# Nanobody substitutions against a DUF7673 domain-containing protein

The target was a DUF7673 domain-containing protein from Pseudomonadota.

Target sequence: MSLIPDHGGELEGMRRRKSESTAKGGKAFLRLLSLAEAGDSGQHHTVARFIASTYKGQDFPYDLYNLRLVDVAIGDDMLTRLDALRWAQVDLHTLVTDGDQRIRAVLTRWDI

Starting nanobody, numbered sequentially along the chain: EVQLVESGGGLVQAGGSLRLSCVASGIISDNDVLAWYRQPPGNERDWVATIIDDLSGYADSVKGRFTVSRDNAKNTLYLQMNSLEPEDTATYYCWDTIDKIWGQGTLVTVSS

Computed backbone of the complex, before any changes:
């Protein structure tokens, strides 16, 4: 334990929380994007609409009850993505190679 | 208060290479969401690259030519710029996405 007072401990804790949430959210976004790019089932359509809503929420509002329509692992990734979204640190598609292009292709694929 | 200091800019001929560095100073030791932006003369700042954890993304105009990396032991962000073109001429800034802090910038001039 440091003898120096920890004046930055809570601020550093919150900073680390935002950073970890953003990193996990980016990885969750990648998994969800890959599912929407490759899948062809109703739950993958639900994932595609989720991706649209976190990309441009005003254009693509999302029915939150859709969280009940996906496998648990997919729902966990959706919640992880939303955790990153609330901190508003960065648009997650900018953290993914070709993210904007990949999202637009998903929207076209699913006619969203 | 966190400060970001860029270095490594200079004059280089087209086709050449430069490596930019951005050293984070102050009390923050884990800047996990870091980015490079650039501002061409007379224009607005454009996003170049972002790195978080093991994820990285690039603007289309630099993809395949630029590589962002980080040395966590040195708290330093790097931008390796290869196959430079006159259009890459700009002041390059590092950006701390979590703390919303810009560096002072380093000028890169690419001659024809």
């Amino acid at each position: 334990m440091s003898l120096i007072p920890d004046h930055g401990g809570e601020l550093e804790g919150m900073r680390r929380r935002k950073s970890e949430s953003t990193a996990k959210g980016g990885k969750a976004f990648l998994r969800l994007l890959s599912l929407a790019e490759a899948g062809d089932s109703g739950q993958h359509h639900t994932v595609a609409r989720f991706i649209a809503s976190t990309y441009k929420g005003q254009d693509f509002p999302y029915d939150l009850y859709n969280l009940r329509l996906v496998d648990v692992a997919i729902g966990d990734d959706m919640l992880t993505r939303l955790d990153a979204l609330r901190w508003a640190q960065v648009d997650l598609h900018t953290l993914v190679t070709d993210g904007d292009q990949r999202i637009r292709a998903v929207l076209t694929r699913w006619d969203i | 208060e966190v400060q970001l200091v860029e270095s490594g800019g200079g004059l280089v001929q087209a086709g050449g290479s430069l490596r930019l560095s951005c050293v984070a100073s102050g009390i923050i030791s884990d800047n996990d969401v870091l980015a490079w932006y650039r501002q061409p003369p007379g224009n607005e700042r454009d996003w170049v690259a972002t790195i978080i954890d093991d994820l990285s993304g690039y603007a289309d105009s630099v993809k395949g030519r630029f590589t962002v990396s980080r040395d966590n032991a040195k708290n330093t962000l790097y931008l390796q710029m290869n196959s430079l073109e006159p259009e890459d001429t700009a002041t390059y800034y590092c950006w701390d996405t979590i703390d919303k802090i810009w560096g002072q910038g380093t000028l890169v001039t690419v001659s024809s």

Every structure and binding effect described here was predicted by computation, not measured.

## Step 1: Threonine 97 to leucine, isoleucine 98 to phenylalanine

Changing threonine 97 to leucine and isoleucine 98 to phenylalanine, both in the nanobody's CDR3 loop, was predicted to destabilize the complex. Neither the starting design nor this more hydrophobic variant could be placed reliably on the target, so no contacts explained the difference. The starting design remained the parent sequence.

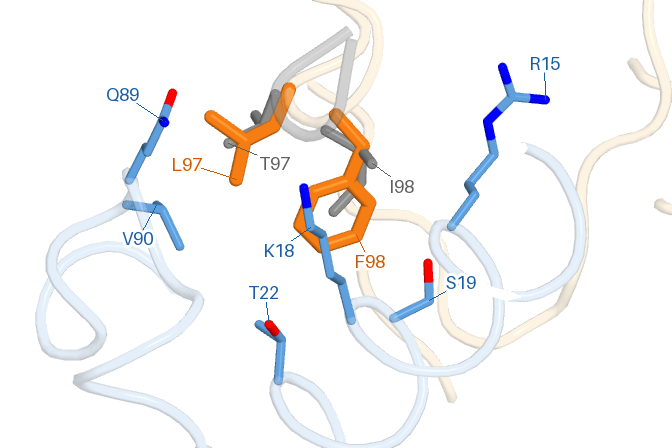
Threonine 97 to leucine and isoleucine 98 to phenylalanine near target Arg15, Ser19 and Val90, with old side chains gray, new ones orange and target residues blue. Here and below, any dashes link polar atoms that lie close in one sampled model; only those that persist from model to model count as bonds in the text.

## Step 2: Threonine 50 to serine

In CDR2, threonine 50 to serine was predicted to stabilize the complex. The nanobody now adopted a credible pose, with Ser50 grazing target Val90 and Leu95. Serine keeps the hydroxyl but lacks threonine's methyl group, which may have eased the approach to these hydrophobic residues. This variant became the parent sequence.

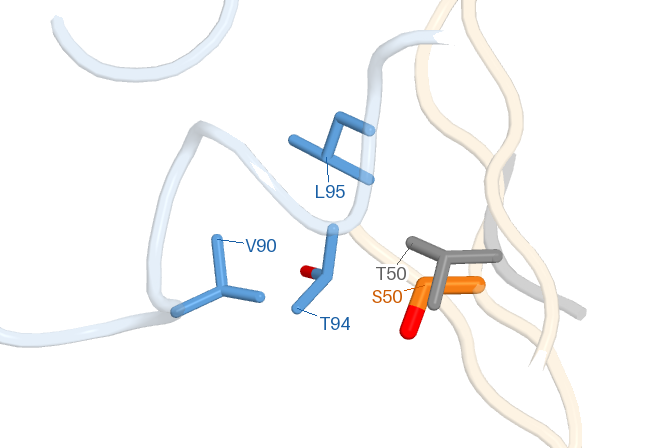
Threonine 50 to serine, with target Val90, Thr94 and Leu95.

## Step 3: Isoleucine 27 to leucine, aspartate 53 to tyrosine

Isoleucine 27 to leucine in CDR1, together with aspartate 53 to tyrosine in CDR2, was predicted to destabilize the complex greatly. Nanobody Ile27 had made no consistent contact, whereas Asp53 had formed a salt bridge with target Lys27, which a neutral tyrosine cannot do. The variant had no dependable pose and was dropped, with the blame not assignable to either substitution.

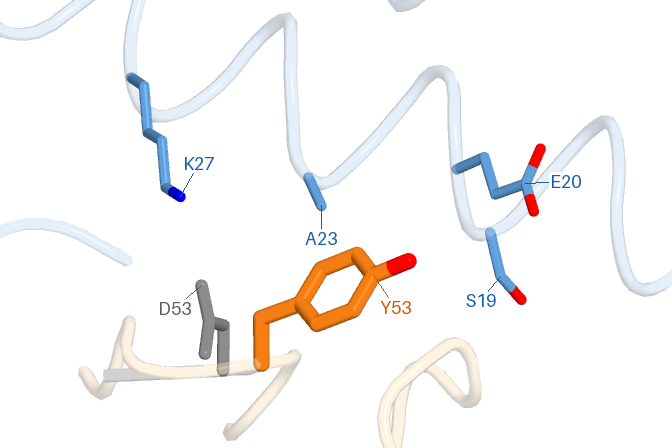
Aspartate 53 to tyrosine, with target Glu20, Ala23 and Lys27.

## Step 4: Aspartate 53 to serine, threonine 97 to tyrosine

Pairing aspartate 53 to serine with threonine 97 to tyrosine left the predicted stability essentially unchanged. Nanobody Ser53 hydrogen-bonded to target Lys27 in place of the salt bridge, and Tyr97 lay against target Val90, where Thr97 had only brushed target Gln89. Elsewhere, nanobody Gly57 lost its backbone hydrogen bond to target Thr94, and nanobody Asp60 approached the similarly charged target Asp98. Gains and losses may have cancelled, and the parent sequence stayed.

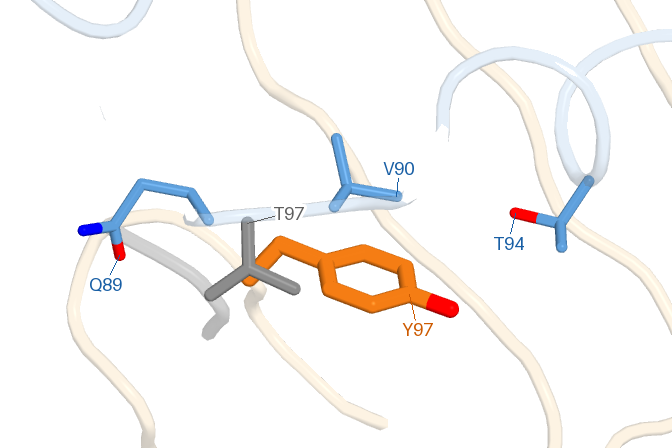
Threonine 97 to tyrosine, with target Gln89, Val90 and Thr94.

## Step 5: Serine 29 to tyrosine, aspartate 99 to glutamate

The complex was predicted to be destabilized by serine 29 to tyrosine in CDR1 combined with aspartate 99 to glutamate in CDR3. Nanobody Ser29 had lacked a steady partner, while Asp99 had rested against target Arg15 and formed a salt bridge with it. Glutamate preserves the charge, yet the pose became uncertain. Either its extra length or the new aromatic ring could have interfered, and neither was kept.

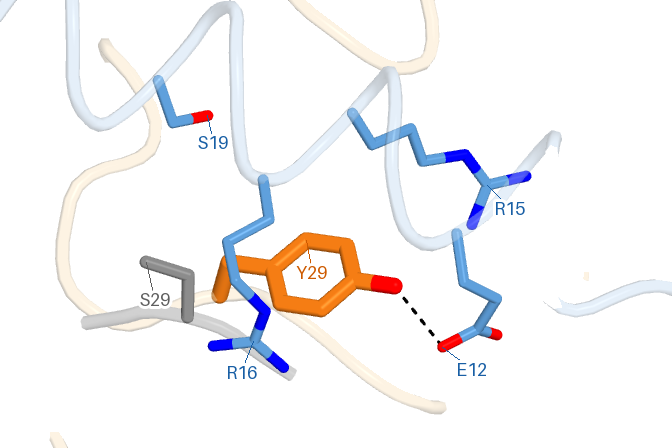
Serine 29 to tyrosine, with target Glu12, Arg15, Arg16 and Ser19.

## Step 6: Isoleucine 98 to phenylalanine

On its own, isoleucine 98 to phenylalanine was predicted to destabilize the complex. Nanobody Ile98 had nestled against Arg15 and Ser19 on a target helix, but the variant found no reliable placement. A broad, rigid ring probably suited this surface less well than a compact branched side chain, so isoleucine stayed.

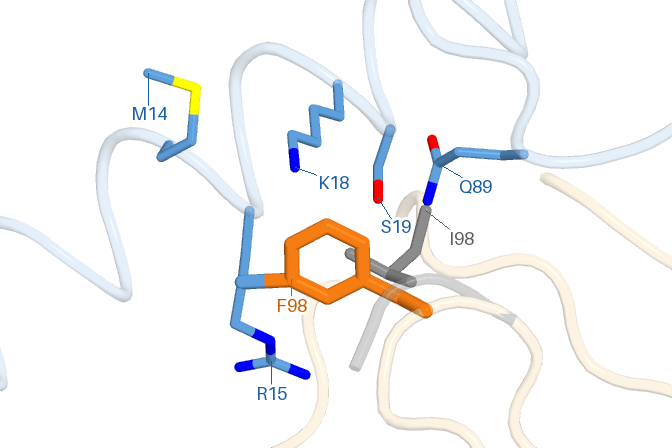
Isoleucine 98 to phenylalanine, with target Arg15, Lys18 and Ser19.

## Step 7: Leucine 55 to asparagine

A large predicted destabilization followed leucine 55 to asparagine in CDR2. Nanobody Leu55 had touched both target Gly26 and target Leu95, spanning two helices, and without it the pose was no longer trustworthy. Asparagine is similar in size but polar, which suggests that this patch needed a hydrophobic partner. Leucine was retained.

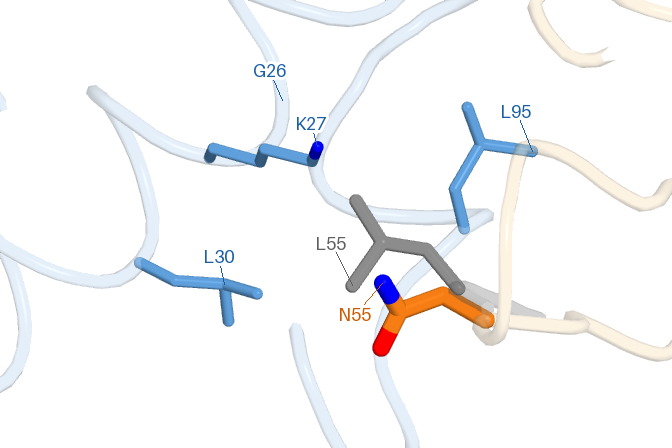
Leucine 55 to asparagine, with target Gly26, Lys27, Leu30 and Leu95.

## Step 8: Glycine 57 to arginine

Glycine 57 to arginine, also in CDR2, was predicted to destabilize the complex severely. Nanobody Gly57 had made a backbone-to-backbone hydrogen bond with target Thr94, and the variant could not be positioned with confidence. Main chains that close together probably left little room for a side chain. The substitution was discarded.

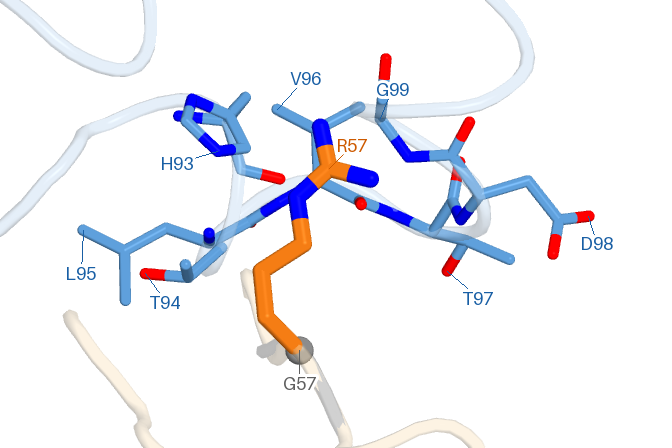
Glycine 57 to arginine, laid onto the parent sequence's pose, with target Thr94, Leu95, Val96 and Thr97.

## Step 9: Serine 50 to glycine

Trimming serine 50 to glycine was predicted to destabilize the complex. The light contacts of nanobody Ser50 with target Val90 and Leu95 gave way to an uncertain pose. Smaller was therefore not always better here, perhaps because glycine left a gap or loosened the backbone. Serine remained.

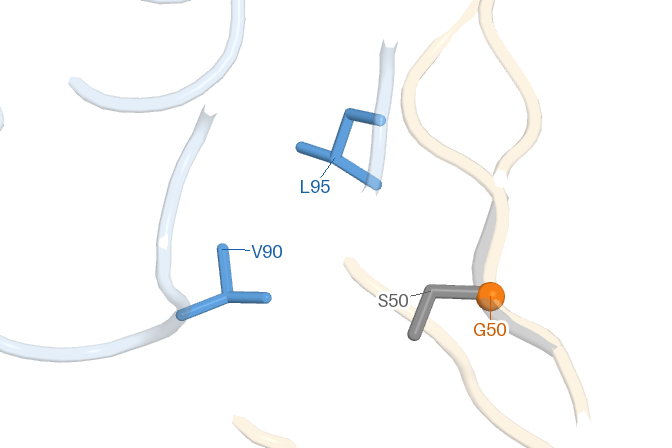
Serine 50 to glycine, laid onto the parent sequence's pose, with target Val90 and Leu95.

## Step 10: Valine 33 to proline, threonine 97 to valine

Valine 33 to proline in CDR1 and threonine 97 to valine in CDR3 were together predicted to stabilize the complex greatly. Nanobody Pro33 kept valine's contact with target Thr22, while Val97 settled against target Val90 and Leu95 instead of skimming target Gln89. Swapping threonine's hydroxyl for a methyl plausibly suited that hydrophobic patch, and proline may have stiffened CDR1, though their contributions were not separated.

Nearby, nanobody Ile27 reached target Glu12, nanobody Asp32 hydrogen-bonded to target Ser19, and framework Trp47 shifted from target Thr94 to Leu95. Nanobody Ile52 and Leu55 lost contact with target Thr22 and Gly26, respectively. Both substitutions entered the parent sequence.

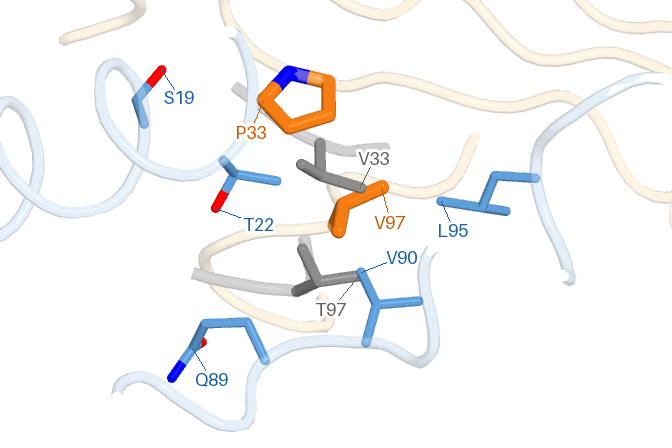
Valine 33 to proline and threonine 97 to valine, with target Thr22, Gln89, Val90 and Leu95.

## Step 11: Serine 50 to arginine

Serine 50 to arginine was predicted to destabilize the complex strongly. Like serine, nanobody Arg50 contacted target Leu95, and it added a hydrogen bond to target Thr94. Although a few other contacts formed, nanobody Trp47 lost target Leu95 and Val96, and nanobody Tyr58 lost its backbone hydrogen bond to target Thr97. The long side chain apparently displaced its neighbors, and it was not kept.

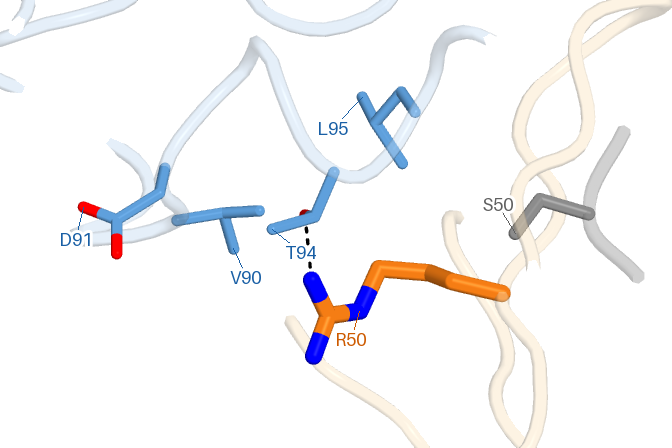
Serine 50 to arginine, with target Val90, Asp91, Thr94 and Leu95.

## Step 12: Aspartate 53 to glutamine, aspartate 99 to tryptophan

Aspartate 53 to glutamine with aspartate 99 to tryptophan brought a large predicted destabilization. Nanobody Gln53 touched target Ala23 instead of pairing with target Lys27, and Trp99 lay against target Arg15 without the former salt bridge. Nanobody Asp32 and Asp96 also lost their salt bridges to that arginine. The bulky ring may have disrupted the whole acidic cluster, but the two substitutions were not tested apart. Both were rejected.

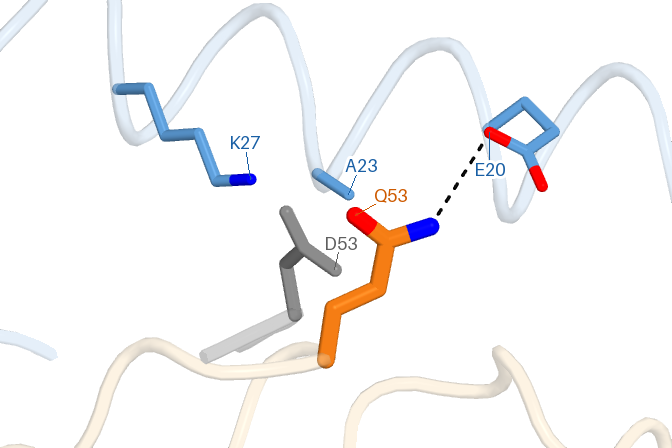
Aspartate 53 to glutamine, with target Glu20, Ala23 and Lys27.

## Step 13: Glycine 57 to serine, isoleucine 98 to phenylalanine

Combining glycine 57 to serine with isoleucine 98 to phenylalanine was predicted to destabilize the complex markedly. Where glycine had only grazed the target, nanobody Ser57 hydrogen-bonded to the backbone of target Leu95 and pressed against target Val96 and Thr97. Phe98 kept isoleucine's contacts with target Arg15, Lys18 and Ser19 and added Thr22.

However, nanobody Pro33, Lys63 and Asp99 lost their packing against target Thr22, Thr97 and Arg15, respectively. Extra bulk at either position may have disturbed the fit, in line with steps 6 and 8. The parent sequence was unchanged.

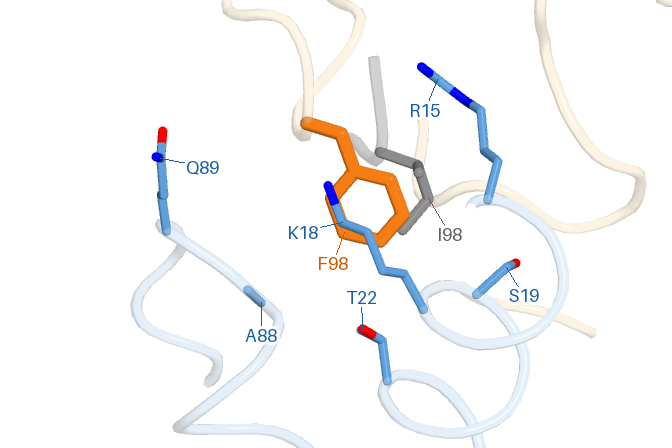
Isoleucine 98 to phenylalanine, with target Arg15, Lys18, Ser19 and Thr22.

## Step 14: Asparagine 31 to glutamine

In CDR1, asparagine 31 to glutamine was predicted to destabilize the complex substantially. Nanobody Gln31 kept asparagine's contact with target Ala23 and also reached target Glu20, while nanobody Trp47 lost target Val96. These modest shifts did not explain so large an effect. Asparagine stayed.

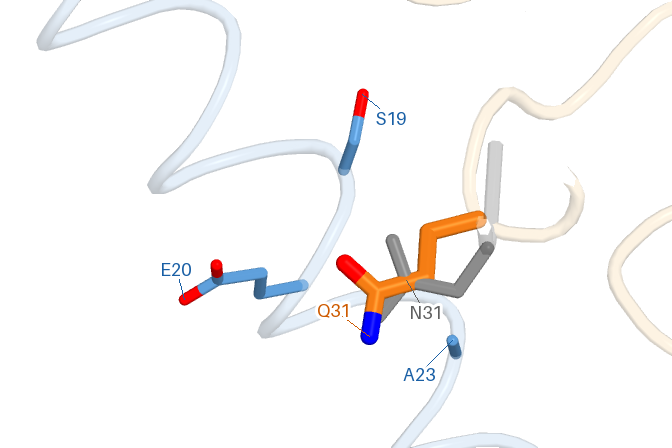
Asparagine 31 to glutamine, with target Ser19, Glu20 and Ala23.

## Step 15: Isoleucine 52 to arginine, tyrosine 58 to proline

Two CDR2 substitutions, isoleucine 52 to arginine and tyrosine 58 to proline, were jointly predicted to destabilize the complex greatly. Nanobody Ile52 had sat against target Ala23 and Leu95, and Tyr58 had made a backbone hydrogen bond to target Thr97. No convincing pose remained. Arginine brings charge to a nonpolar site, and proline constrains the backbone and lacks an amide hydrogen, so either could have been responsible. Neither was carried forward.

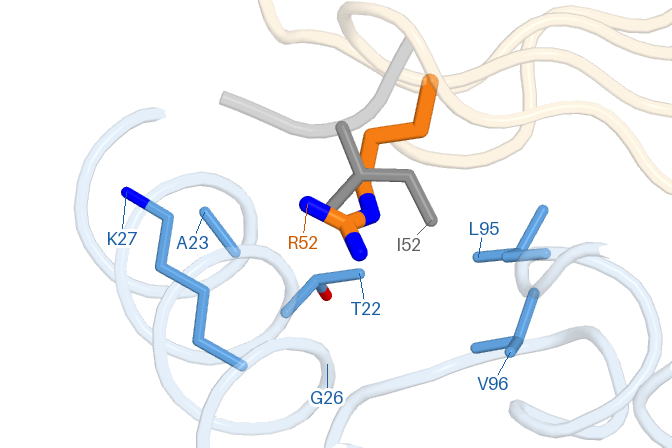
Isoleucine 52 to arginine, with target Ala23, Lys27 and Leu95.

## Step 16: Tryptophan 95 to methionine

Tryptophan 95 to methionine in CDR3 was predicted to stabilize the complex. Both side chains lay against target Val90, but the slimmer, flexible methionine may have let its neighbors settle. Nanobody Val2, Ile52 and Lys100 gained packing against target Arg15, Thr22 and Val90, respectively, while nanobody Ile52, Val97 and Asp99 lost packing against target Ala23, Val90 and Arg15. Asp99 kept its salt bridge, and the substitution was adopted.

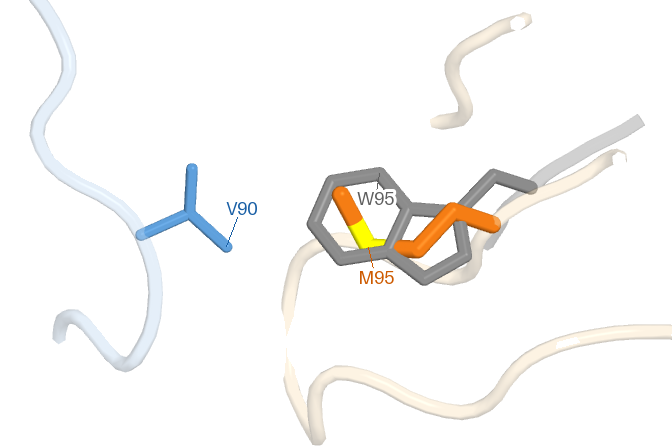
Tryptophan 95 to methionine, with target Val90.

## The resulting design

The best design carried Pro33, Ser50, Met95 and Val97. It was predicted to form a far more stable complex than the starting nanobody, with a confidently modelled interface.

Final sequence: EVQLVESGGGLVQAGGSLRLSCVASGIISDNDPLAWYRQPPGNERDWVASIIDDLSGYADSVKGRFTVSRDNAKNTLYLQMNSLEPEDTATYYCMDVIDKIWGQGTLVTVSS

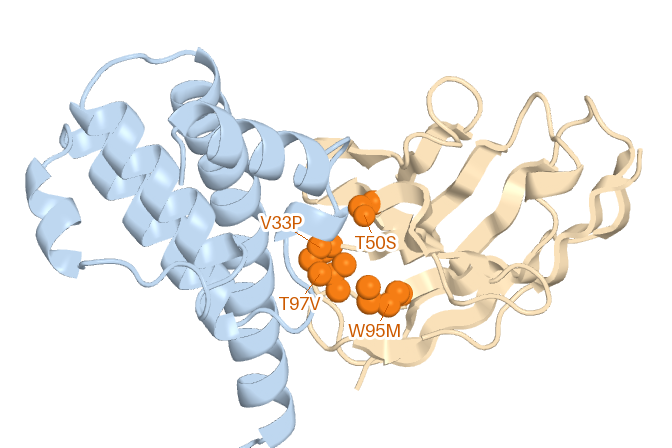
The whole final complex, with the target pale blue, the nanobody pale orange and side chains that differ from the start as orange spheres.

## What this target wants from a binder

The predictions favored hydrophobic cover for target Val90, Leu95 and Val96, supplied by nanobody Trp47, Ile52, Met95 and Val97, with a small serine at position 50. Nanobody Pro33 and Ile98 fitted along the target helix bearing Ser19 and Thr22, and hydrophobic Leu55 lay against target Lys27 and Leu30.

Around this core, the models paired opposite charges: nanobody Asp32, Asp96 and Asp99 with target Arg15, nanobody Asp53 and Asp54 with target Lys27, and nanobody Lys63 with target Asp98. Nanobody Asp53 appeared replaceable in one combination. The predictions also favored preserving nanobody Gly57 and the backbone hydrogen bond from nanobody Tyr58 to target Thr97.

Single substitutions in the nanobody argued against arginine at 50 or 57, glycine at 50, asparagine at 55, glutamine at 31 and phenylalanine at 98. Larger side chains often added local contacts while costing others, so the predictions favored a compact fit that left neighboring interactions intact.